# Fitting a nanobody to a bacterial oxalate-binding protein

How does a binder grip a surface where charged and oily groups sit side by side? This site on a bacterial oxalate-binding protein mixes arginine, lysine and glutamate with leucine and methionine, across strands and loops. Covering the oily groups is usually favorable, but burying a charge costs energy unless a partner replaces the water around it.

The target sequence: MKEGTGMVVRSSEITPERISNMRGGKGEVEMAHLLSKEAMHNKARLFARMKLPPGSSVGLHKHEGEFEIYYILLGEGVFHDNGKDVPIKAGDVCFTDSGESHSIENTGNTDLEFLAVIILL

The starting nanobody: QVQLQESGGGLVQAGGSLRLSCAGSGRQDDPDDDAWFRQAPGKEREFVSSIMWSGKFQVYRDSVKGRFTIARDNAANAVYLQMNSLKPEDTAVYYCAALDDDPASVYWGQGTQVTVSS

Predicted starting complex, target first:
């Protein structure tokens, strides 16, 4: 990566991973890493595009020493926020702070897609 | 590299108890959460319970809450699932898993059969 110069990471160079039962969730999800932790100067450890087919989920888990943001791009579902289920749709932002737990499930009939960012404290 | 081996399965009458063990869970360099999953014949693998790497946060499938307890023993490098008040519906192959947070991979054991007779 060139110092002080921005770059474009081409979509054709990004390879999604398929992950079964992510964080104890249902089904198989896709995670496409958009930038490495090194490229983000070790300030964030995740910047990824997530794709959850209908009925799949990322299971309930807790964050410590970091916080996580989902920005919903497509579809709809349910975000579990510290014991409360909240409907979410495209355009919504989900925030989970350090010390909190969350999960997300695609309860719709089309793919649920979102950006996920984990920022280190 | 994580290698996982389950033990403690077997045949038990309804209402009985079993304790499953999973040796070699987790990575020494990075903390991993650990989990138990199960799969009954003709069904998809389903989540049973998980425990945070610190041991301070546990998650249970609703149908096992109050009956199953997940525990971690860092000195033994092991994770346990205490299963009480077993029901025929709990019959399945039980798998332990290490939930690697980077790159969010799952490492699976080979499974141990639990059979609960009525």

Every structure here, and every gain, loss or lack of effect, is a computed estimate and not a measurement. Numbering runs sequentially along each chain, without an antibody scheme, and CDR1, CDR2 and CDR3 are the nanobody's variable loops. Each trial changes the baseline, the best design so far.

## Trial 1: methionine 52 to leucine

Q: What does a branched side chain do at this CDR2 position?

A: Predicted affinity is lower, so the starting design stays. Neither version can be placed reliably on the target, which leaves no contacts to explain the difference.

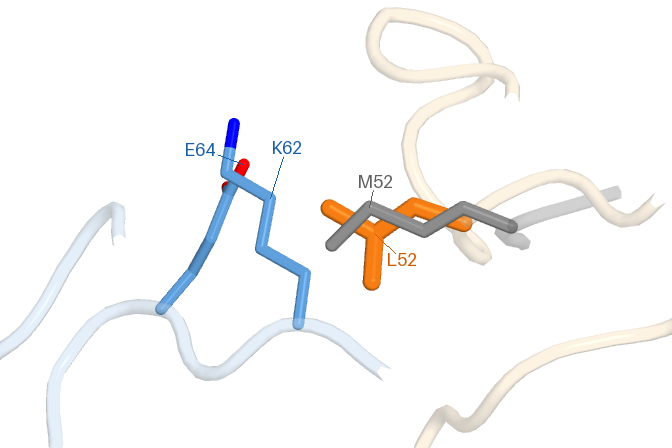
Methionine 52 to leucine, with the old side chain in gray, the new in orange, and target Lys62 and Glu64 in blue. In every panel, a dashed line is a polar contact in that particular model; the description keeps to bonds found in a majority of the models.

## Trial 2: valine 106 to threonine

Q: What happens when a hydroxyl replaces a methyl group in CDR3?

A: Predicted affinity is higher, and this becomes the baseline. The nanobody now takes a definite position on the target. Its Thr106 makes no consistent contact there, so direct interactions do not explain the gain.

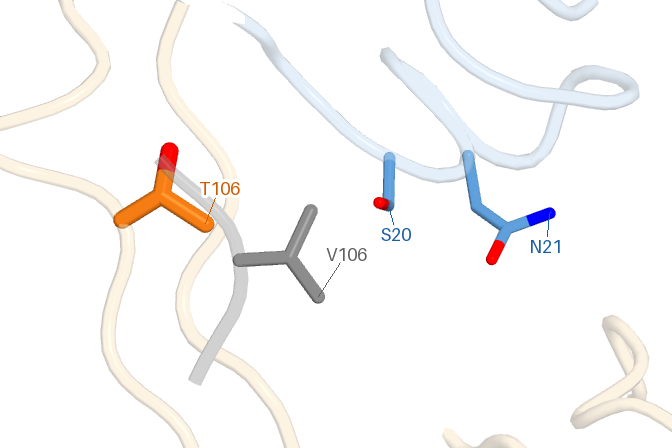
Valine 106 to threonine, with target Ser20 and Asn21.

## Trial 3: aspartate 33 to arginine, leucine 99 to phenylalanine

Q: How does a charge reversal in CDR1 combine with a ring in CDR3?

A: The pair is predicted to bind far worse and is dropped. In the baseline, binder Asp33 forms a salt bridge with target Arg23, while binder Leu99 rests against the same arginine. The variant has no reliable placement. Repulsion between arginines is plausible, but the two changes cannot be separated.

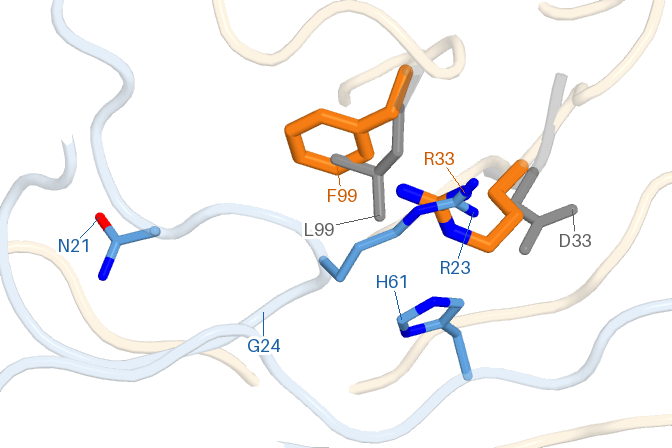
Aspartate 33 to arginine and leucine 99 to phenylalanine, overlaid on the baseline pose, with target Asn21, Arg23, Gly24 and His61.

## Trial 4: methionine 52 to glutamate, tryptophan 53 to leucine

Q: What if CDR2 gains an acid and trades a ring for a branched chain?

A: Predicted affinity is lower, and the baseline stands. Binder Met52 lies against target Lys62 and Glu64, and binder Trp53 grazes that glutamate. After the changes, the binding geometry is uncertain. A new acid could attract the lysine but also repel the glutamate, and removing the ring may matter too.

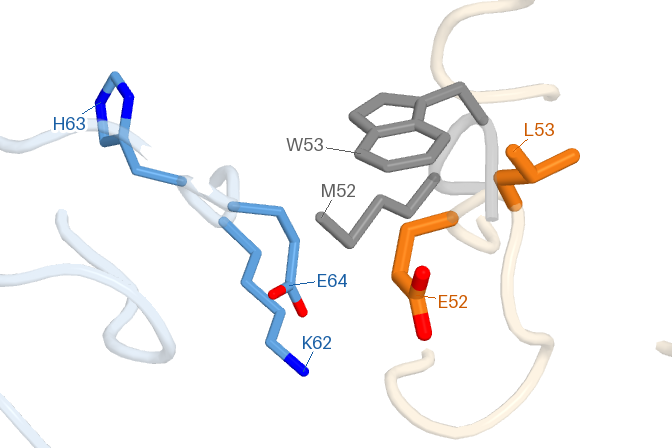
Methionine 52 to glutamate and tryptophan 53 to leucine, with target Lys62, His63 and Glu64.

## Trial 5: phenylalanine 57 to leucine

Q: How does a smaller hydrophobic residue fare here in CDR2?

A: It is predicted to bind far worse, so Phe57 stays. That ring nestles against target Leu60, His61, Lys62 and Ser101, whereas the leucine variant finds no dependable fit. Leucine is oily too, but probably cannot replace the broad, flat face.

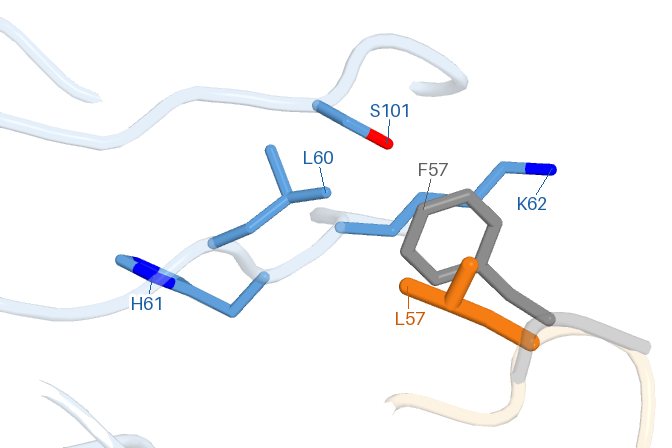
Phenylalanine 57 to leucine, with target Leu60, His61, Lys62 and Ser101.

## Trial 6: aspartate 33 to glutamate

Q: What does the same charge do on a longer CDR1 side chain?

A: Predicted affinity is much lower, and the change is discarded. Glutamate could in principle keep the salt bridge to target Arg23, yet no clear complex emerges. This suggests that aspartate's reach or its effect on loop shape matters beyond its charge.

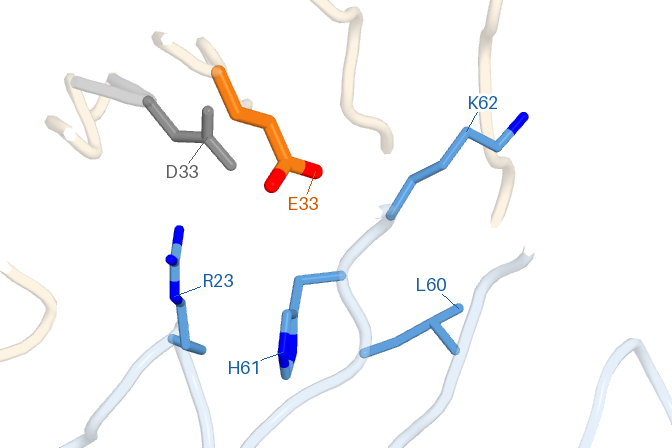
Aspartate 33 to glutamate, with target Arg23, Leu60, His61 and Lys62.

## Trial 7: phenylalanine 57 to serine, proline 103 to threonine

Q: What follows from putting small hydroxyl-bearing residues in CDR2 and CDR3?

A: The variant is predicted to bind far worse and is set aside. In the baseline, Phe57 covers the target's Leu60 patch, and Pro103 leans on target Glu17 and Ile19. The variant's placement is unresolved. Losing the ring could be enough, given trial 5, though the proline's share is unknown.

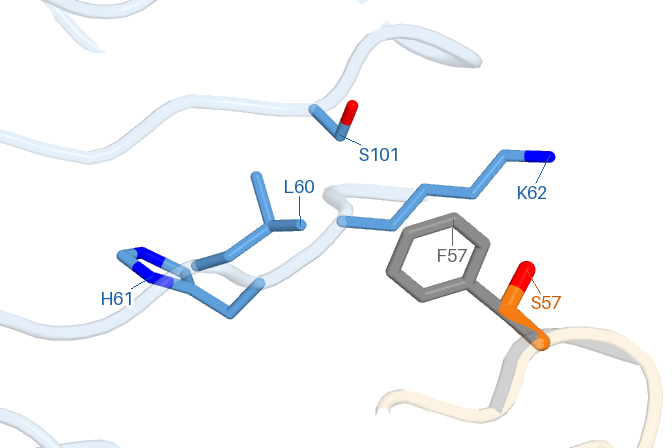
Phenylalanine 57 to serine, overlaid on the baseline pose, with target Leu60, His61, Lys62 and Ser101.

## Trial 8: phenylalanine 57 to aspartate

Q: How does a negative charge fare at this CDR2 position?

A: Predicted affinity is far lower, leaving the baseline in place. Although the original ring touches target Lys62, aspartate yields no trustworthy arrangement in which to pair with it. The patch appears to reward nonpolar coverage over a short, charged group.

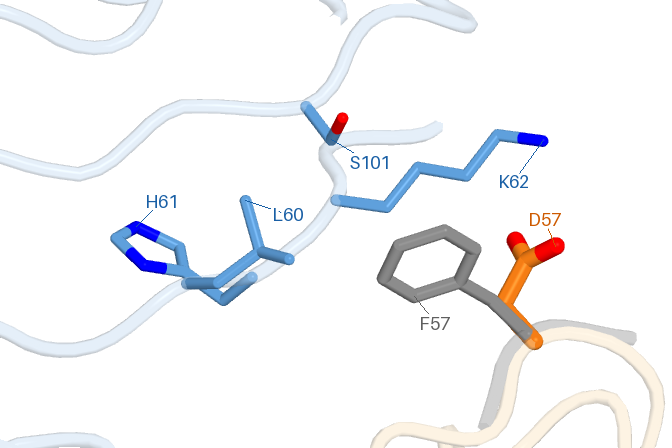
Phenylalanine 57 to aspartate, overlaid on the baseline pose, with target Leu60, His61, Lys62 and Ser101.

## Trial 9: aspartate 30 to tryptophan, methionine 52 to tyrosine

Q: What do large aromatic residues do in CDR1 and CDR2?

A: Together they give much lower predicted affinity, and neither is kept. Binder Asp30 forms a salt bridge with target Lys37, and binder Met52 meets target Lys62 and Glu64. The variant cannot be positioned with confidence. The missing charge, the added bulk or both could be responsible.

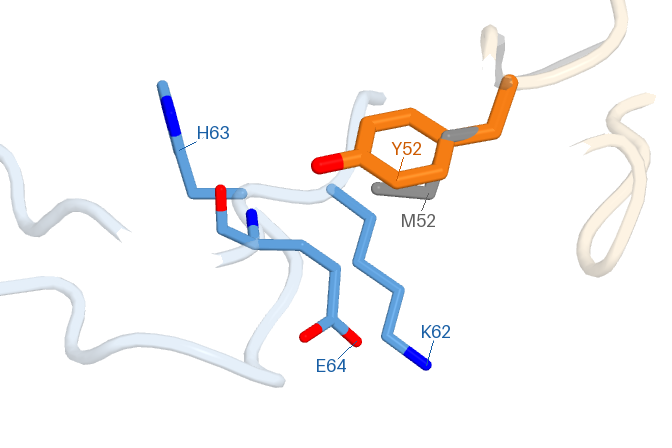
Methionine 52 to tyrosine, overlaid on the baseline pose, with target Lys62, His63 and Glu64.

## Trial 10: aspartate 33 to glycine, tryptophan 53 to phenylalanine

Q: What happens when residues in CDR1 and CDR2 both shrink?

A: The design is predicted to bind far worse, so the baseline holds. Glycine removes the acid that pairs with target Arg23, and phenylalanine trims a ring that only brushes target Glu64. No convincing complex results. A looser CDR1 may contribute, but neither change is tested alone.

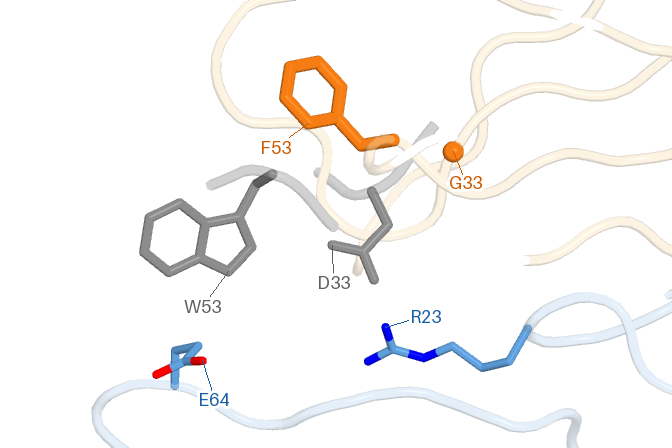
Aspartate 33 to glycine and tryptophan 53 to phenylalanine, with target Arg23 and Glu64.

## Trial 11: phenylalanine 57 to tyrosine

Q: What does adding a hydroxyl to this CDR2 ring do?

A: Predicted affinity is far lower, and phenylalanine remains. Its fit against target Leu60, His61, Lys62 and Ser101 gives way to an uncertain placement. A ring alone seems insufficient: the hydroxyl may crowd the patch or be buried without a partner.

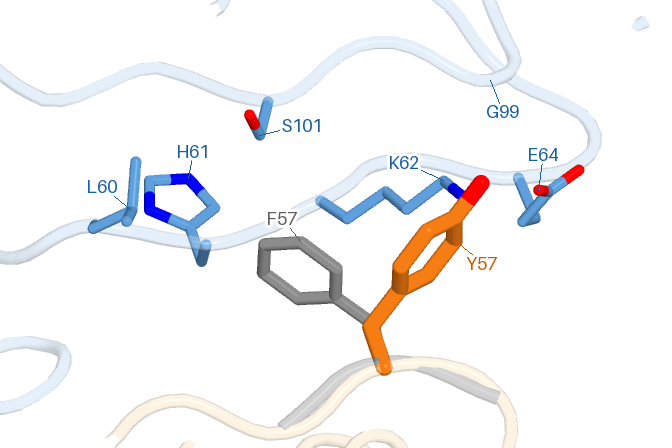
Phenylalanine 57 to tyrosine, overlaid on the baseline pose, with target Leu60, His61, Lys62 and Ser101.

## Trial 12: alanine 104 to tyrosine, serine 105 to lysine

Q: How do a ring and a positive charge fare side by side in CDR3?

A: The variant is predicted to bind better and becomes the baseline. Neither old residue touches the target consistently, nor does Lys105, but Tyr104 settles against target Ile19, Met22 and Met31. The nanobody shifts, bringing its Asp101 against target Arg23 and its Pro103 off target Ile19. Binder Asp102 also moves away from the like charge of target Glu17.

Covering oily side chains and easing repulsion are both plausible benefits, though neither change can take sole credit.

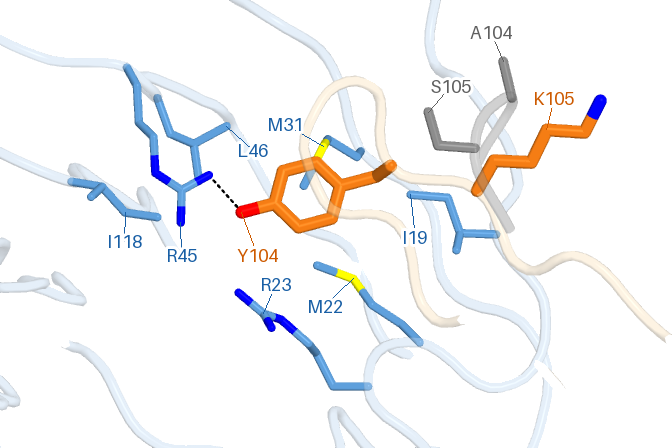
Alanine 104 to tyrosine and serine 105 to lysine, with the earlier binder overlaid on the variant's pose, beside target Ile19, Met22, Arg23 and Met31.

## Trial 13: phenylalanine 57 to tyrosine, threonine 106 to aspartate

Q: What comes of pairing a CDR2 hydroxyl with a CDR3 acid?

A: Predicted affinity is much lower, and both are dropped. In this baseline, Phe57 still covers the target's Leu60 patch, and Thr106 hydrogen-bonds to the backbone of target Ser20. The variant lacks a well-defined position. Tyrosine is unfavorable alone in trial 11, so aspartate's own cost is unclear.

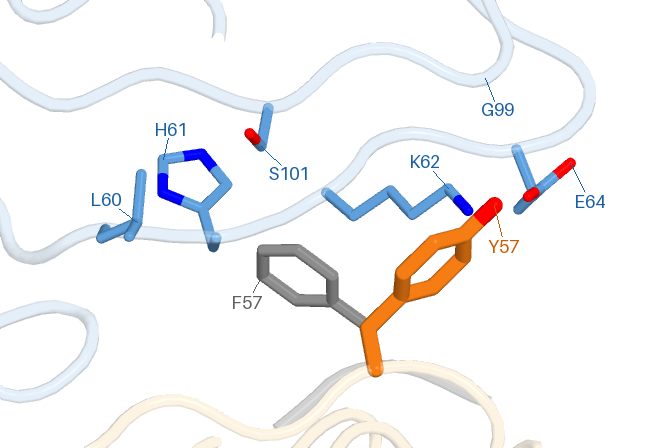
Phenylalanine 57 to tyrosine, overlaid on the baseline pose, with target Leu60, His61, Lys62 and Ser101.

## Trial 14: serine 50 to tyrosine, tyrosine 104 to aspartate

Q: What if CDR2 gains a ring while CDR3 exchanges one for an acid?

A: This design is predicted to bind far worse and is not kept. Binder Ser50 only skims target Leu60, while binder Tyr104 covers target Ile19, Met22 and Met31. No reliable complex is found for the variant. Aspartate probably suits that oily surface poorly, and the new tyrosine may add crowding.

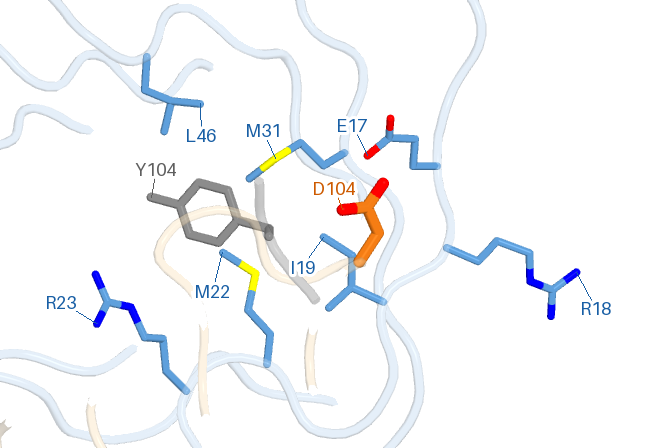
Tyrosine 104 to aspartate, overlaid on the baseline pose, with target Glu17, Ile19, Met22 and Met31.

## Trial 15: aspartate 101 to asparagine, proline 103 to threonine

Q: What happens when CDR3 swaps an acid for an amide and replaces its proline?

A: Predicted affinity is far higher, and both changes enter the baseline. Binder Asp101 lies against target Arg23 and forms salt bridges with it and target Arg45. Asn101 instead hydrogen-bonds to Arg23 and keeps a backbone hydrogen bond with Arg45. Binder Thr103 lightly touches target Ile19, where the proline has no lasting contact.

Elsewhere, binder Tyr104 leaves target Ile19 and gains target Arg23 and Leu46, and binder Thr106 adds a hydrogen bond to the backbone of target Asn21. Binder Asp33 loses its salt bridge. A better-seated loop may outweigh the lost charge pairs, though the two changes are not separated.

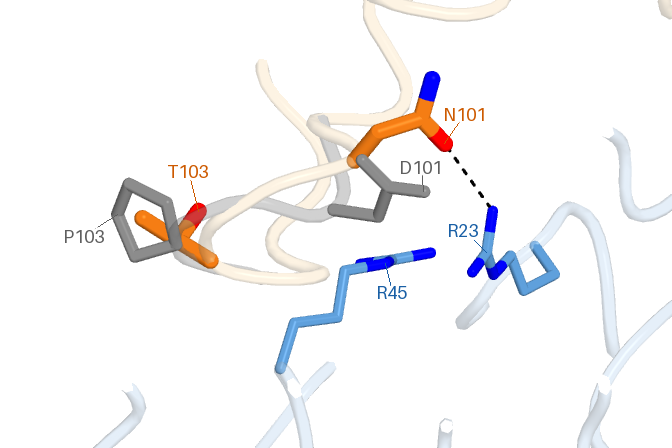
Aspartate 101 to asparagine and proline 103 to threonine, with target Arg23 and Arg45.

## Trial 16: methionine 52 to isoleucine, leucine 99 to phenylalanine

Q: How do different hydrophobic shapes fare in CDR2 and CDR3?

A: The pair is predicted to bind worse, so the baseline stays. Ile52 keeps methionine's contact with target Lys62 but not Glu64, and Phe99 rests on target Arg23 as leucine does. Binder Asp33 regains its salt bridge, and binder Ser54 hydrogen-bonds to target Glu64. However, binder Tyr104 parts from target Arg23, and binder Thr106 from the backbone of target Asn21. These losses may outweigh the new polar contacts.

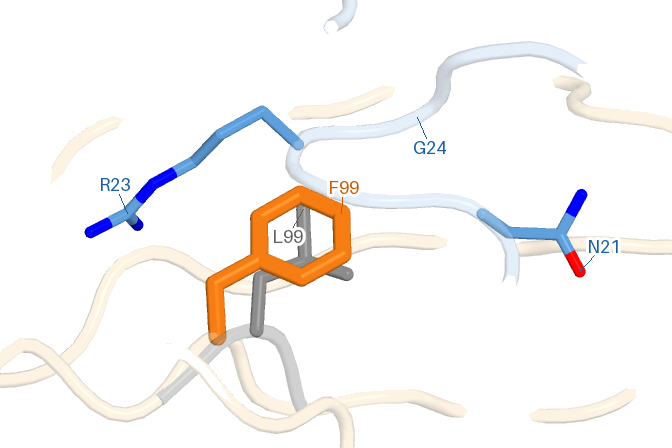
Leucine 99 to phenylalanine, with target Asn21, Arg23 and Gly24.

## Trial 17: tyrosine 104 to proline

Q: What does a compact, rigid residue do here in CDR3?

A: Predicted affinity is far lower, and tyrosine is retained. Tyr104 lies against target Met22, Arg23, Met31, His33 and Leu46 and hydrogen-bonds to target Arg45, whereas proline reaches only Met31. Binder Thr106 loses its bonds to the target backbone, and binder Trp108 leaves target Asn21, although binder Asp33 again pairs with Arg23. Proline probably distorts the loop as well as shrinking the contact surface.

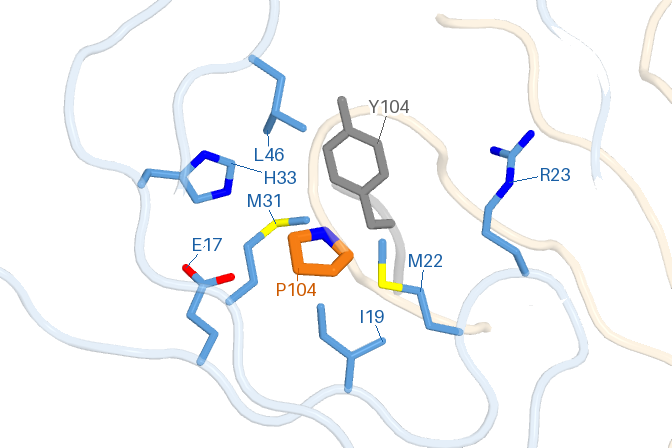
Tyrosine 104 to proline, with target Met22, Arg23, Met31, His33 and Leu46.

## The resulting design

The best design comes from trial 15. It carries valine 106 to threonine, alanine 104 to tyrosine, serine 105 to lysine, aspartate 101 to asparagine and proline 103 to threonine. It is predicted to bind far better than the start, with a confidently modelled interface.

Its sequence: QVQLQESGGGLVQAGGSLRLSCAGSGRQDDPDDDAWFRQAPGKEREFVSSIMWSGKFQVYRDSVKGRFTIARDNAANAVYLQMNSLKPEDTAVYYCAALDNDTYKTYWGQGTQVTVSS

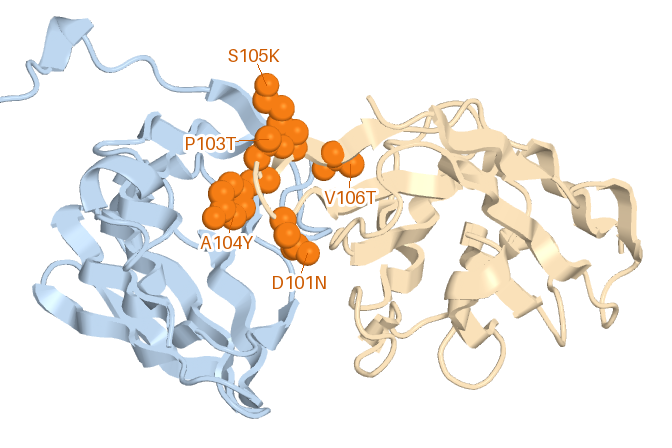
The final complex, with the target in pale blue, the binder in pale orange, and side chains that differ from the start as orange spheres.

## What this target wants from a binder

The predictions favor aromatic anchors in CDR2 and CDR3. At binder position 57, phenylalanine covers target Leu60, His61, Lys62 and Ser101, flanked by the binder's Val59 and flexible Met52. At position 104, tyrosine offers a broad face to the patch around target Met22 and Met31, plus a hydrogen bond to target Arg45.

Along the target's stretch from Ser20 to Gly24, they favor neutral partners. Binder Asn101 hydrogen-bonds to target Arg23, with binder Leu99 alongside, and binder Thr106 bonds to the target backbone. The nanobody's framework rings Phe37, Phe47 and Trp108 cover target Asn21 and Gly24 between them.

The predictions disfavor smaller, charged or hydroxyl-bearing replacements for binder Phe57, and removal of the ring at 104. They also favor leaving binder Asp33 alone, even though its salt bridge is absent from the best design. Extra salt bridges are not worth pursuing at the expense of fit: on this charged surface, the highest predicted affinity comes with close packing and neutral hydrogen-bonding side chains.